Biochemist: Which surface does this minibinder cover on YncA, the L-amino acid N-acyltransferase from Phyllobacterium?

The target is: MKSVENAPCWRLMEASDLASVGAVAAEVHPHFPEDDAVFFNRFSLHGQGTYVFENGATTLGYAITHPWKSFDIPPLNTVLVALPDWPDNYYIHDVALVNAARGSGAASEIVRTVIDHARQLGCQTISLVAVNGSSIFWHRHGFETVDRSELVEKLATYSNDACFMLRQLR

The starting binder is: MSLEEYRRRYKELYEEFEEVFRELKEFIAAHRGDNSEEAKEEFLRLFAEGLEKFRRIRRLRREYREERR

Modelled complex:
């Protein structure tokens, strides 16, 4: 039996969540600041790939995901004008949980949900940039590191340990 | 400000935001795949309007929380 007062769960993000998402991001990612415009942008473009983890009172995490180009990384802290017309690839921009929500299986749950969503859209691959030693977690979900010379400069904008990871969905 | 005043102002700002956000969402859906410069410019105009309304809500929330140290 879990020892939580209100069992937290994932749900689709709503516009009213965006302020709380920004607060979680500031807590969890102090070294990767993104303007609130970015959260509003991703929600506006592909709300069906945006989620919050919450217990009825408090936002404990979020996920932001959307279609993107194969073997490409959207720039950090940048408003996207449009998503690709032909989405062969799906992109996980961020999965973030406050410390109090870690160890609950929440991250694995949302990754499975997002993979299912990407399959339903007909995407053939799903990709992300892993930072802060997170590649082991993503390997457990079938992602593998992909080394492409054209990605080196974009990866360097993230961190020294950043790597591009990809999973085939078929 | 009081909690009641905060809630009233929040609701008013949220309704203004929702109207603009709906227009933005409708534009995005109607222009999927439209890469013309005209569509990009209109997206940016609607996006800026929606963002301004959203930021008014964020500013209100921040002011309320700071008053209650």
């Amino acid at each position: 039996m879990k020892s939580v007062e209100n069992a937290p769960c994932w749900r689709l993000m709503e516009a009213s969540d965006l302020a709380s998402v920004g607060a979680v991001a500031a807590e969890v990612h102090p070294h990767f600041p993104e303007d609130d415009a970015v959260f509003f942008n991703r929600f506006s473009l592909h709300g069906q790939g945006t989620y919050v983890f919450e217990n009825g009172a408090t936002t404990l995490g979020y996920a932001i995901t959307h279609p993107w180009k194969s073997f490409d990384i959207p720039p950090l802290n940048t408003v996207l004008v449009a998503l690709p017309d032909w989405p062969d690839n799906y992109y996980i921009h961020d999965v973030a949980l406050v410390n109090a929500a870690r160890g609950s299986g929440a991250a694995s749950e949302i990754v499975r949900t997002v993979i299912d969503h990407a399959r339903q859209l007909g995407c053939q691959t799903i990709s992300l940039v892993a930072v802060n030693g997170s590649s082991i977690f993503w390997h457990r979900h079938g992602f593998e590191t992909v080394d492409r010379s054209e990605l080196v400069e974009k990866l360097a904008t993230y961190s020294n340990d950043a790597c591009f990871m990809l999973r085939q969905l078929r | 400000m009081s909690l009641e005043e905060y809630r009233r102002r929040y609701k008013e700002l949220y309704e203004e935001f929702e109207e603009v956000f709906r227009e933005l969402k409708e534009f995005i859906a109607a222009h999927r795949g439209d890469n013309s410069e005209e569509a990009k410019e209109e997206f940016l105009r609607l996006f800026a309007e929606g963002l301004e309304k959203f930021r008014r809500i964020r500013r209100l929330r921040r002011e309320y929380r700071e008053e209650r140290r």

Structural biologist: Its two helices cover a helical patch around target F40, flanked by acidic D36 and a greasy loop containing V79 and V81. All structures and binding effects here come from calculation rather than experiment.

Biochemist: What does L24H do to the binder?

Structural biologist: It is predicted to impair binding severely. L24, in helix 1, rests against target F40, and with histidine no reliable complex emerges. A polar ring probably suits that hydrophobic spot poorly.

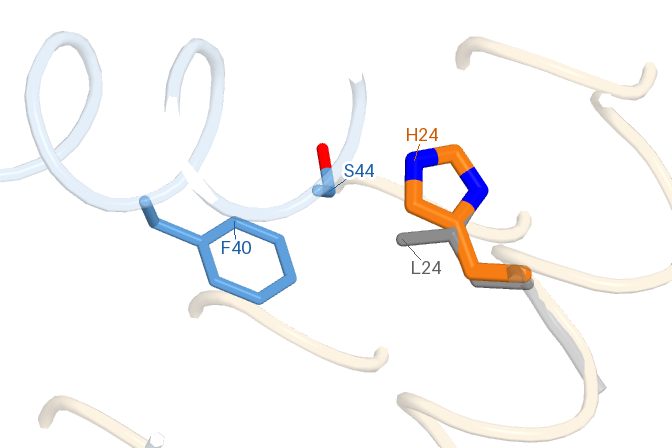
L24H beside target F40 and S44, with the old side chain gray, the new one orange and target residues blue. Here and below, any dashes link polar atoms that lie close in one sampled model; the discussion ignores those that don't recur across predictions.

Biochemist: And F21S/R58W?

Structural biologist: A large predicted loss, again without a dependable pose. Serine removes a ring lying against target F40, F43 and S44, while tryptophan removes helix 2's salt bridge from R58 to target D36. Either could be responsible.

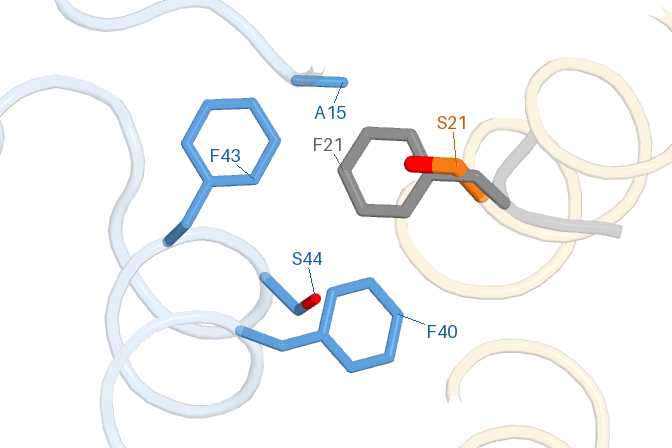
F21S with target A15, F40, F43 and S44.

Biochemist: How does K25Q fare?

Structural biologist: It is predicted to improve binding. The lysine in helix 1 simply leans on target S44, whereas glutamine hydrogen-bonds to that residue's backbone, which plausibly explains the gain. This mutant becomes the baseline.

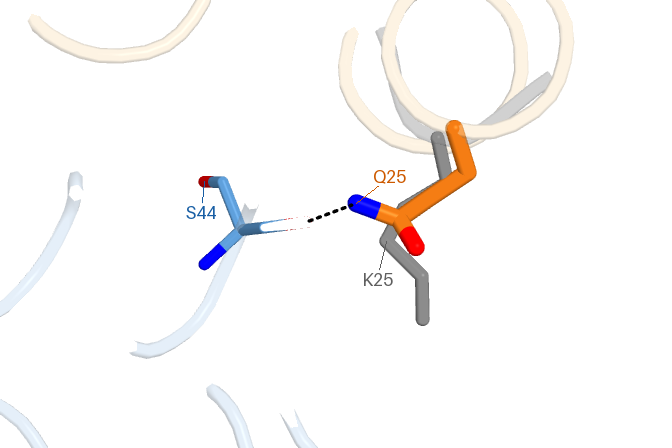
K25Q with target S44.

Biochemist: What about L44Q?

Structural biologist: That change is predicted to be deleterious. L44, in helix 2, only grazes target V81, and glutamine makes no lasting contact. The Q25 hydrogen bond also goes, as does binder F43's contact with target L45, so leucine may help position the surrounding interface.

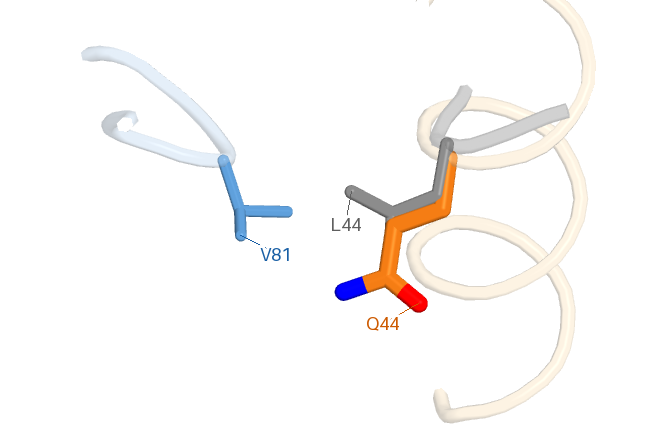
L44Q with target V81.

Biochemist: And R32K?

Structural biologist: It is predicted to be neutral. In the binder's connecting loop, either positive side chain just brushes target D85. The baseline keeps arginine.

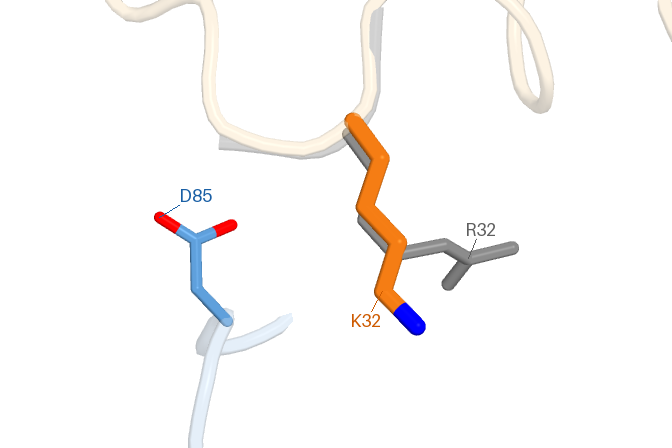
R32K with target D85.

Biochemist: What happens with F21D/I28R/F54W?

Structural biologist: Together they are predicted to be highly damaging. R28 still touches target L45 and hydrogen-bonds to the S44 and L45 backbone, and W54 adds a hydrogen bond to target A15's backbone. But D21 loses the phenylalanine's contacts, and binder L24 and R58 lose packing too. A charge facing the target's aromatic patch is the likeliest culprit, though it isn't isolated.

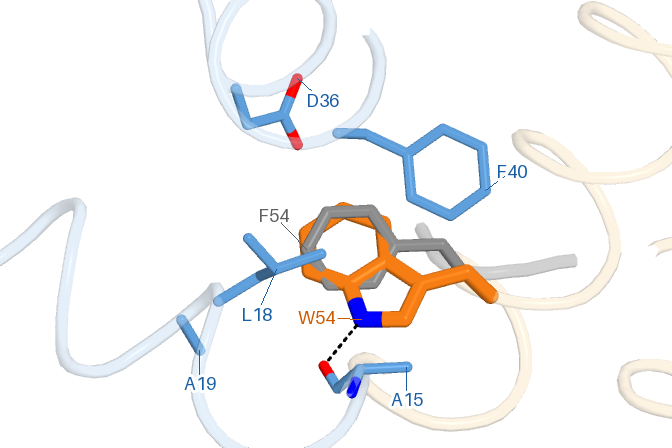
F54W with target A15, L18, A19, D36 and F40.

Biochemist: And F21L/F47L?

Structural biologist: The pair is predicted to impair binding greatly. L21 keeps the same partners, while L47, in helix 2, holds target F40, N41 and V79 but loses A37. The Q25 hydrogen bond disappears, although binder L24 and F54 gain contacts. Perhaps leucines fill these spaces less snugly than flat rings; the contacts alone don't explain so large a drop.

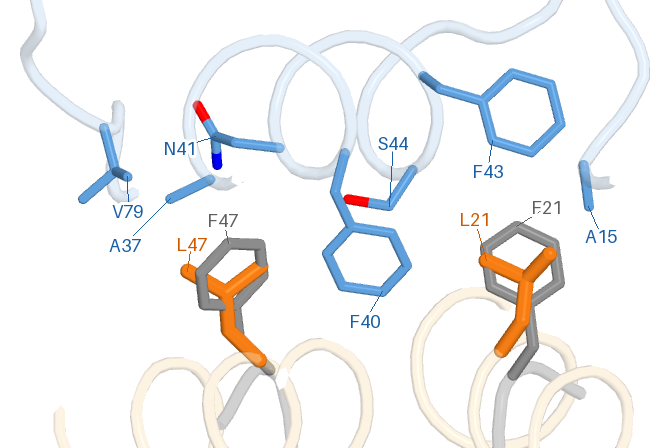
F47L and F21L with target A15, A37, F40, N41, F43, S44 and V79.

Biochemist: What does R61K do?

Structural biologist: It is predicted to be tolerated, with no real difference. R61, late in helix 2, only skims target S16, A19 and S20, so little seems lost when lysine makes no stable contact. Arginine stays.

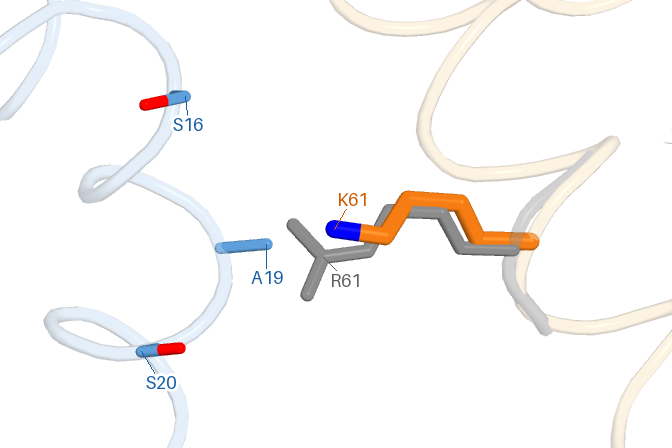
R61K with target S16, A19 and S20.

Biochemist: And R55S?

Structural biologist: A large predicted loss. From helix 2, R55 forms salt bridges with target D35 and D36. Serine, short and uncharged, engages neither, which suggests that this charge pairing matters a great deal.

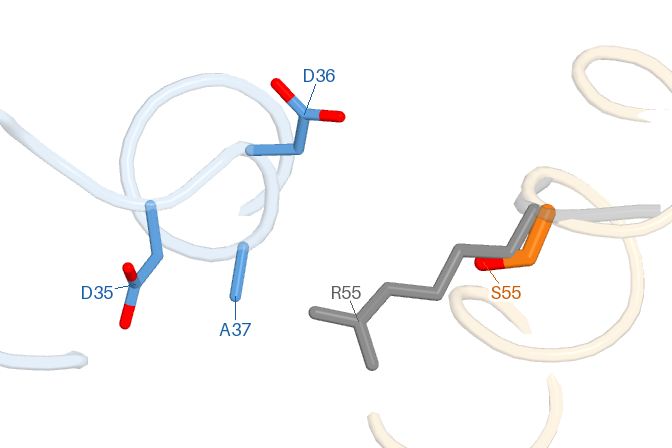
R55S with target D35, D36 and A37.

Biochemist: How about G50A/F54W/R62Q?

Structural biologist: This mutant is predicted to be beneficial and becomes the baseline. In helix 2, alanine packs against target F40, which glycine hardly reached. Tryptophan keeps phenylalanine's contacts with target L18 and D36, adds F40, and hydrogen-bonds to the A15 backbone, something phenylalanine's ring cannot do. Position 62 stays off the interface, while binder L24 and I28 each lose a contact.

The better coverage of target F40 and the new hydrogen bond may both help, but no single change can take the credit. W54 made the same contacts in F21D/I28R/F54W without rescuing it.

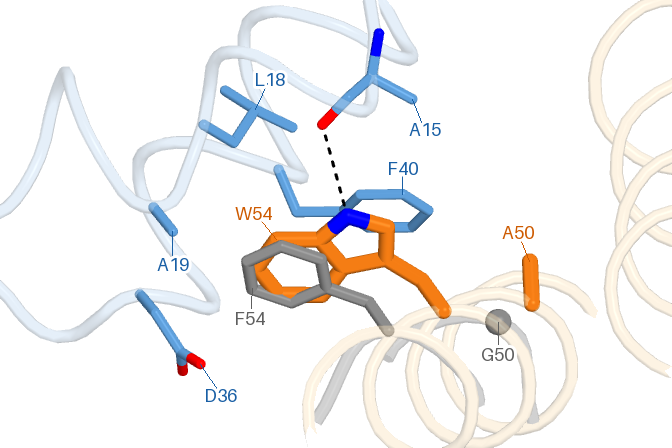
F54W and G50A with target A15, L18, A19, D36 and F40.

Biochemist: What about F21L/F43D?

Structural biologist: It is predicted to be strongly deleterious, and no trustworthy pose is found. Binder F43, in helix 2, sits against target L45 and V81, unpromising neighbors for a carboxylate. Position 21 also loses its ring, so the blame can't be divided.

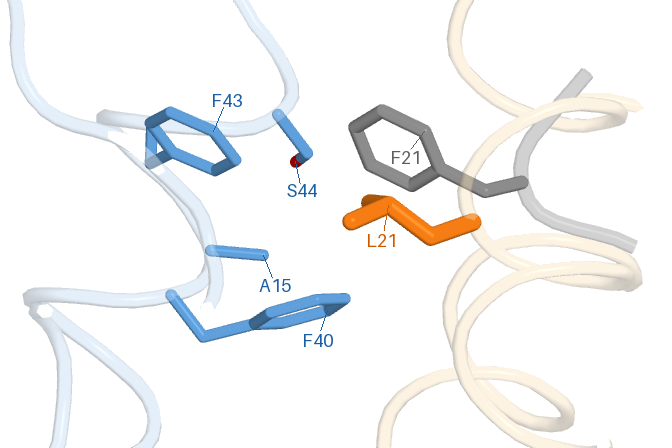
F21L with target A15, F40, F43 and S44.

Biochemist: And L44I?

Structural biologist: That is predicted to be neutral. In this baseline L44 packs against target V81, and isoleucine does likewise. Given the glutamine result, hydrophobic character seems to matter more than exact shape. Leucine is retained.

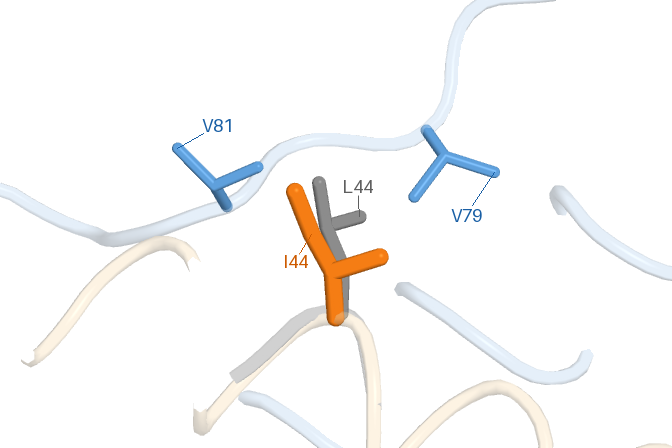
L44I with target V79 and V81.

Biochemist: What comes of F43W/F47I/R58L?

Structural biologist: A steep predicted loss, with no convincing complex. Tryptophan may crowd target L45 and V81, isoleucine replaces the ring against target F40, N41 and V79, and leucine cannot form R58's salt bridge to target D36. Any of these could contribute.

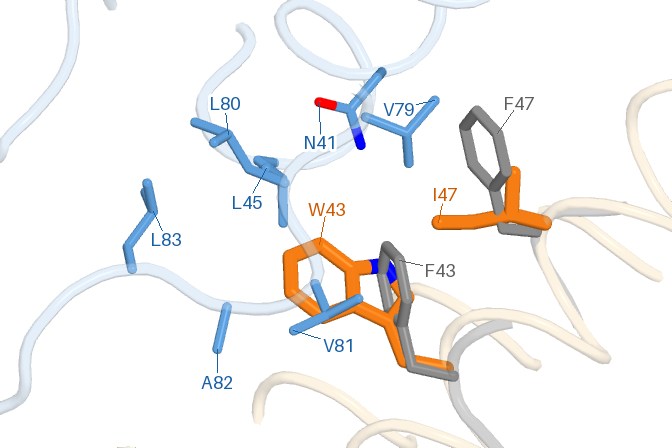
F47I and F43W, laid onto the baseline's pose, with target N41, L45, V79, L80, V81, A82 and L83.

Biochemist: And F17I/L51R/R58Y?

Structural biologist: The combination is predicted to be severely damaging, leaving the pose uncertain. F17, in helix 1, had covered target A15 and F40, and L51, in helix 2, target A37 and F40. Losing a ring, putting charge against that hydrophobic surface and removing the R58 salt bridge are all plausible causes.

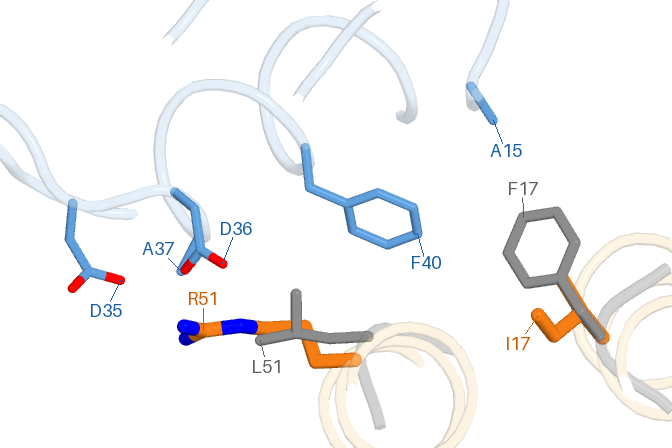
L51R and F17I, laid onto the baseline's pose, with target A15, D35, D36, A37 and F40.

Biochemist: How does F17Y/R59D do?

Structural biologist: It is predicted to be advantageous and becomes the baseline. Tyrosine preserves the aromatic contact with target A15 and F40, and position 59 has no lasting target contact before or after. The gains appear elsewhere: binder I28 regains target S44, R32 packs against target L83, and G33 forms a backbone-to-backbone hydrogen bond with L83. The binder may settle slightly differently, but the contacts don't show which change causes that.

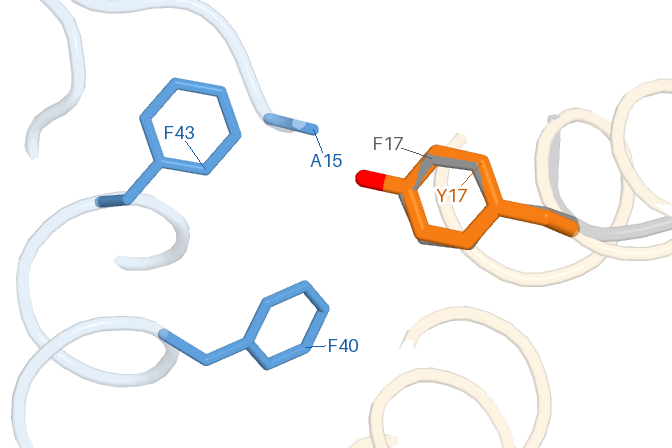
F17Y with target A15, F40 and F43.

Biochemist: And F21L/F43S/L51Y?

Structural biologist: It is predicted to impair binding sharply, with no reliable pose. The ring at 21 goes, serine is probably too small and polar to cover target L45 and V81, and tyrosine may be too bulky against target A37 and F40. Their separate effects are unknown.

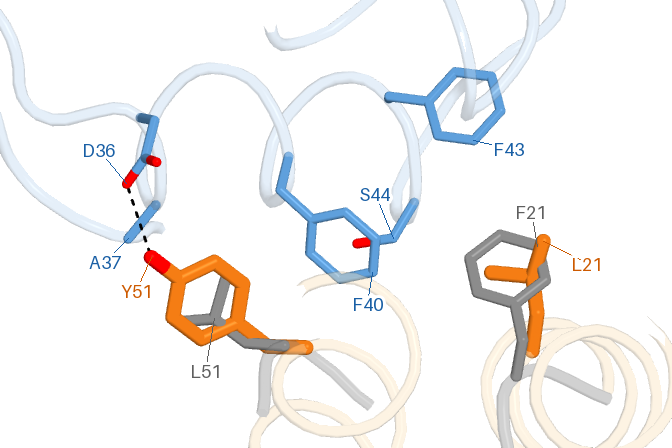
L51Y and F21L with target D36, A37, F40, F43 and S44.

Biochemist: Which design comes out best overall?

Structural biologist: The one carrying F17Y/K25Q/G50A/F54W/R59D/R62Q. It is predicted to bind far better than the starting design, with a confidently modelled interface.

Its sequence is: MSLEEYRRRYKELYEEYEEVFRELQEFIAAHRGDNSEEAKEEFLRLFAEALEKWRRIRDLRQEYREERR

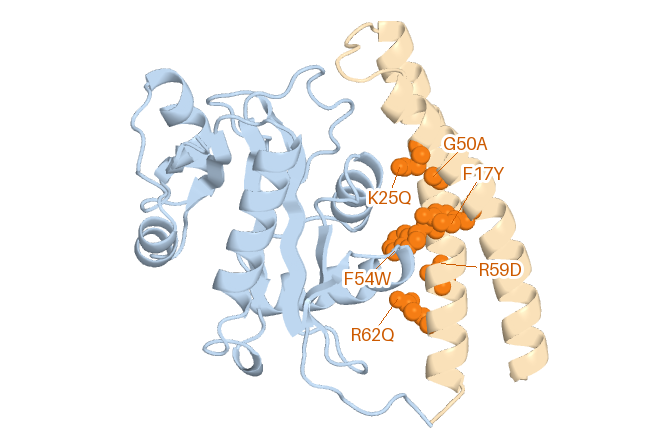
The final complex, with the target pale blue, the binder pale orange and side chains that differ from the start as orange spheres.

Biochemist: So what does this target want from a binder?

Structural biologist: The predictions favor a hydrophobic cradle around target F40, built from binder Y17, F21, F47, A50, L51 and W54. Beside it, they favor F43 and leucine or isoleucine at 44 against target V81, with I28 on target L45. At the rim, they favor R55 and R58 pairing with target D36, plus hydrogen bonds to the target backbone, from Q25 to S44, W54 to A15 and G33 to L83. Lysine is tolerated at 32 and 61.

They disfavor histidine at 24, glutamine at 44 and serine at 55. Every mutant replacing binder F21, F43, F47, L51 or R58 also suffers a large predicted loss, although always with several changes at once. The predictions therefore argue against shrinking the central rings, putting charge into the hydrophobic patch or giving up the salt bridges.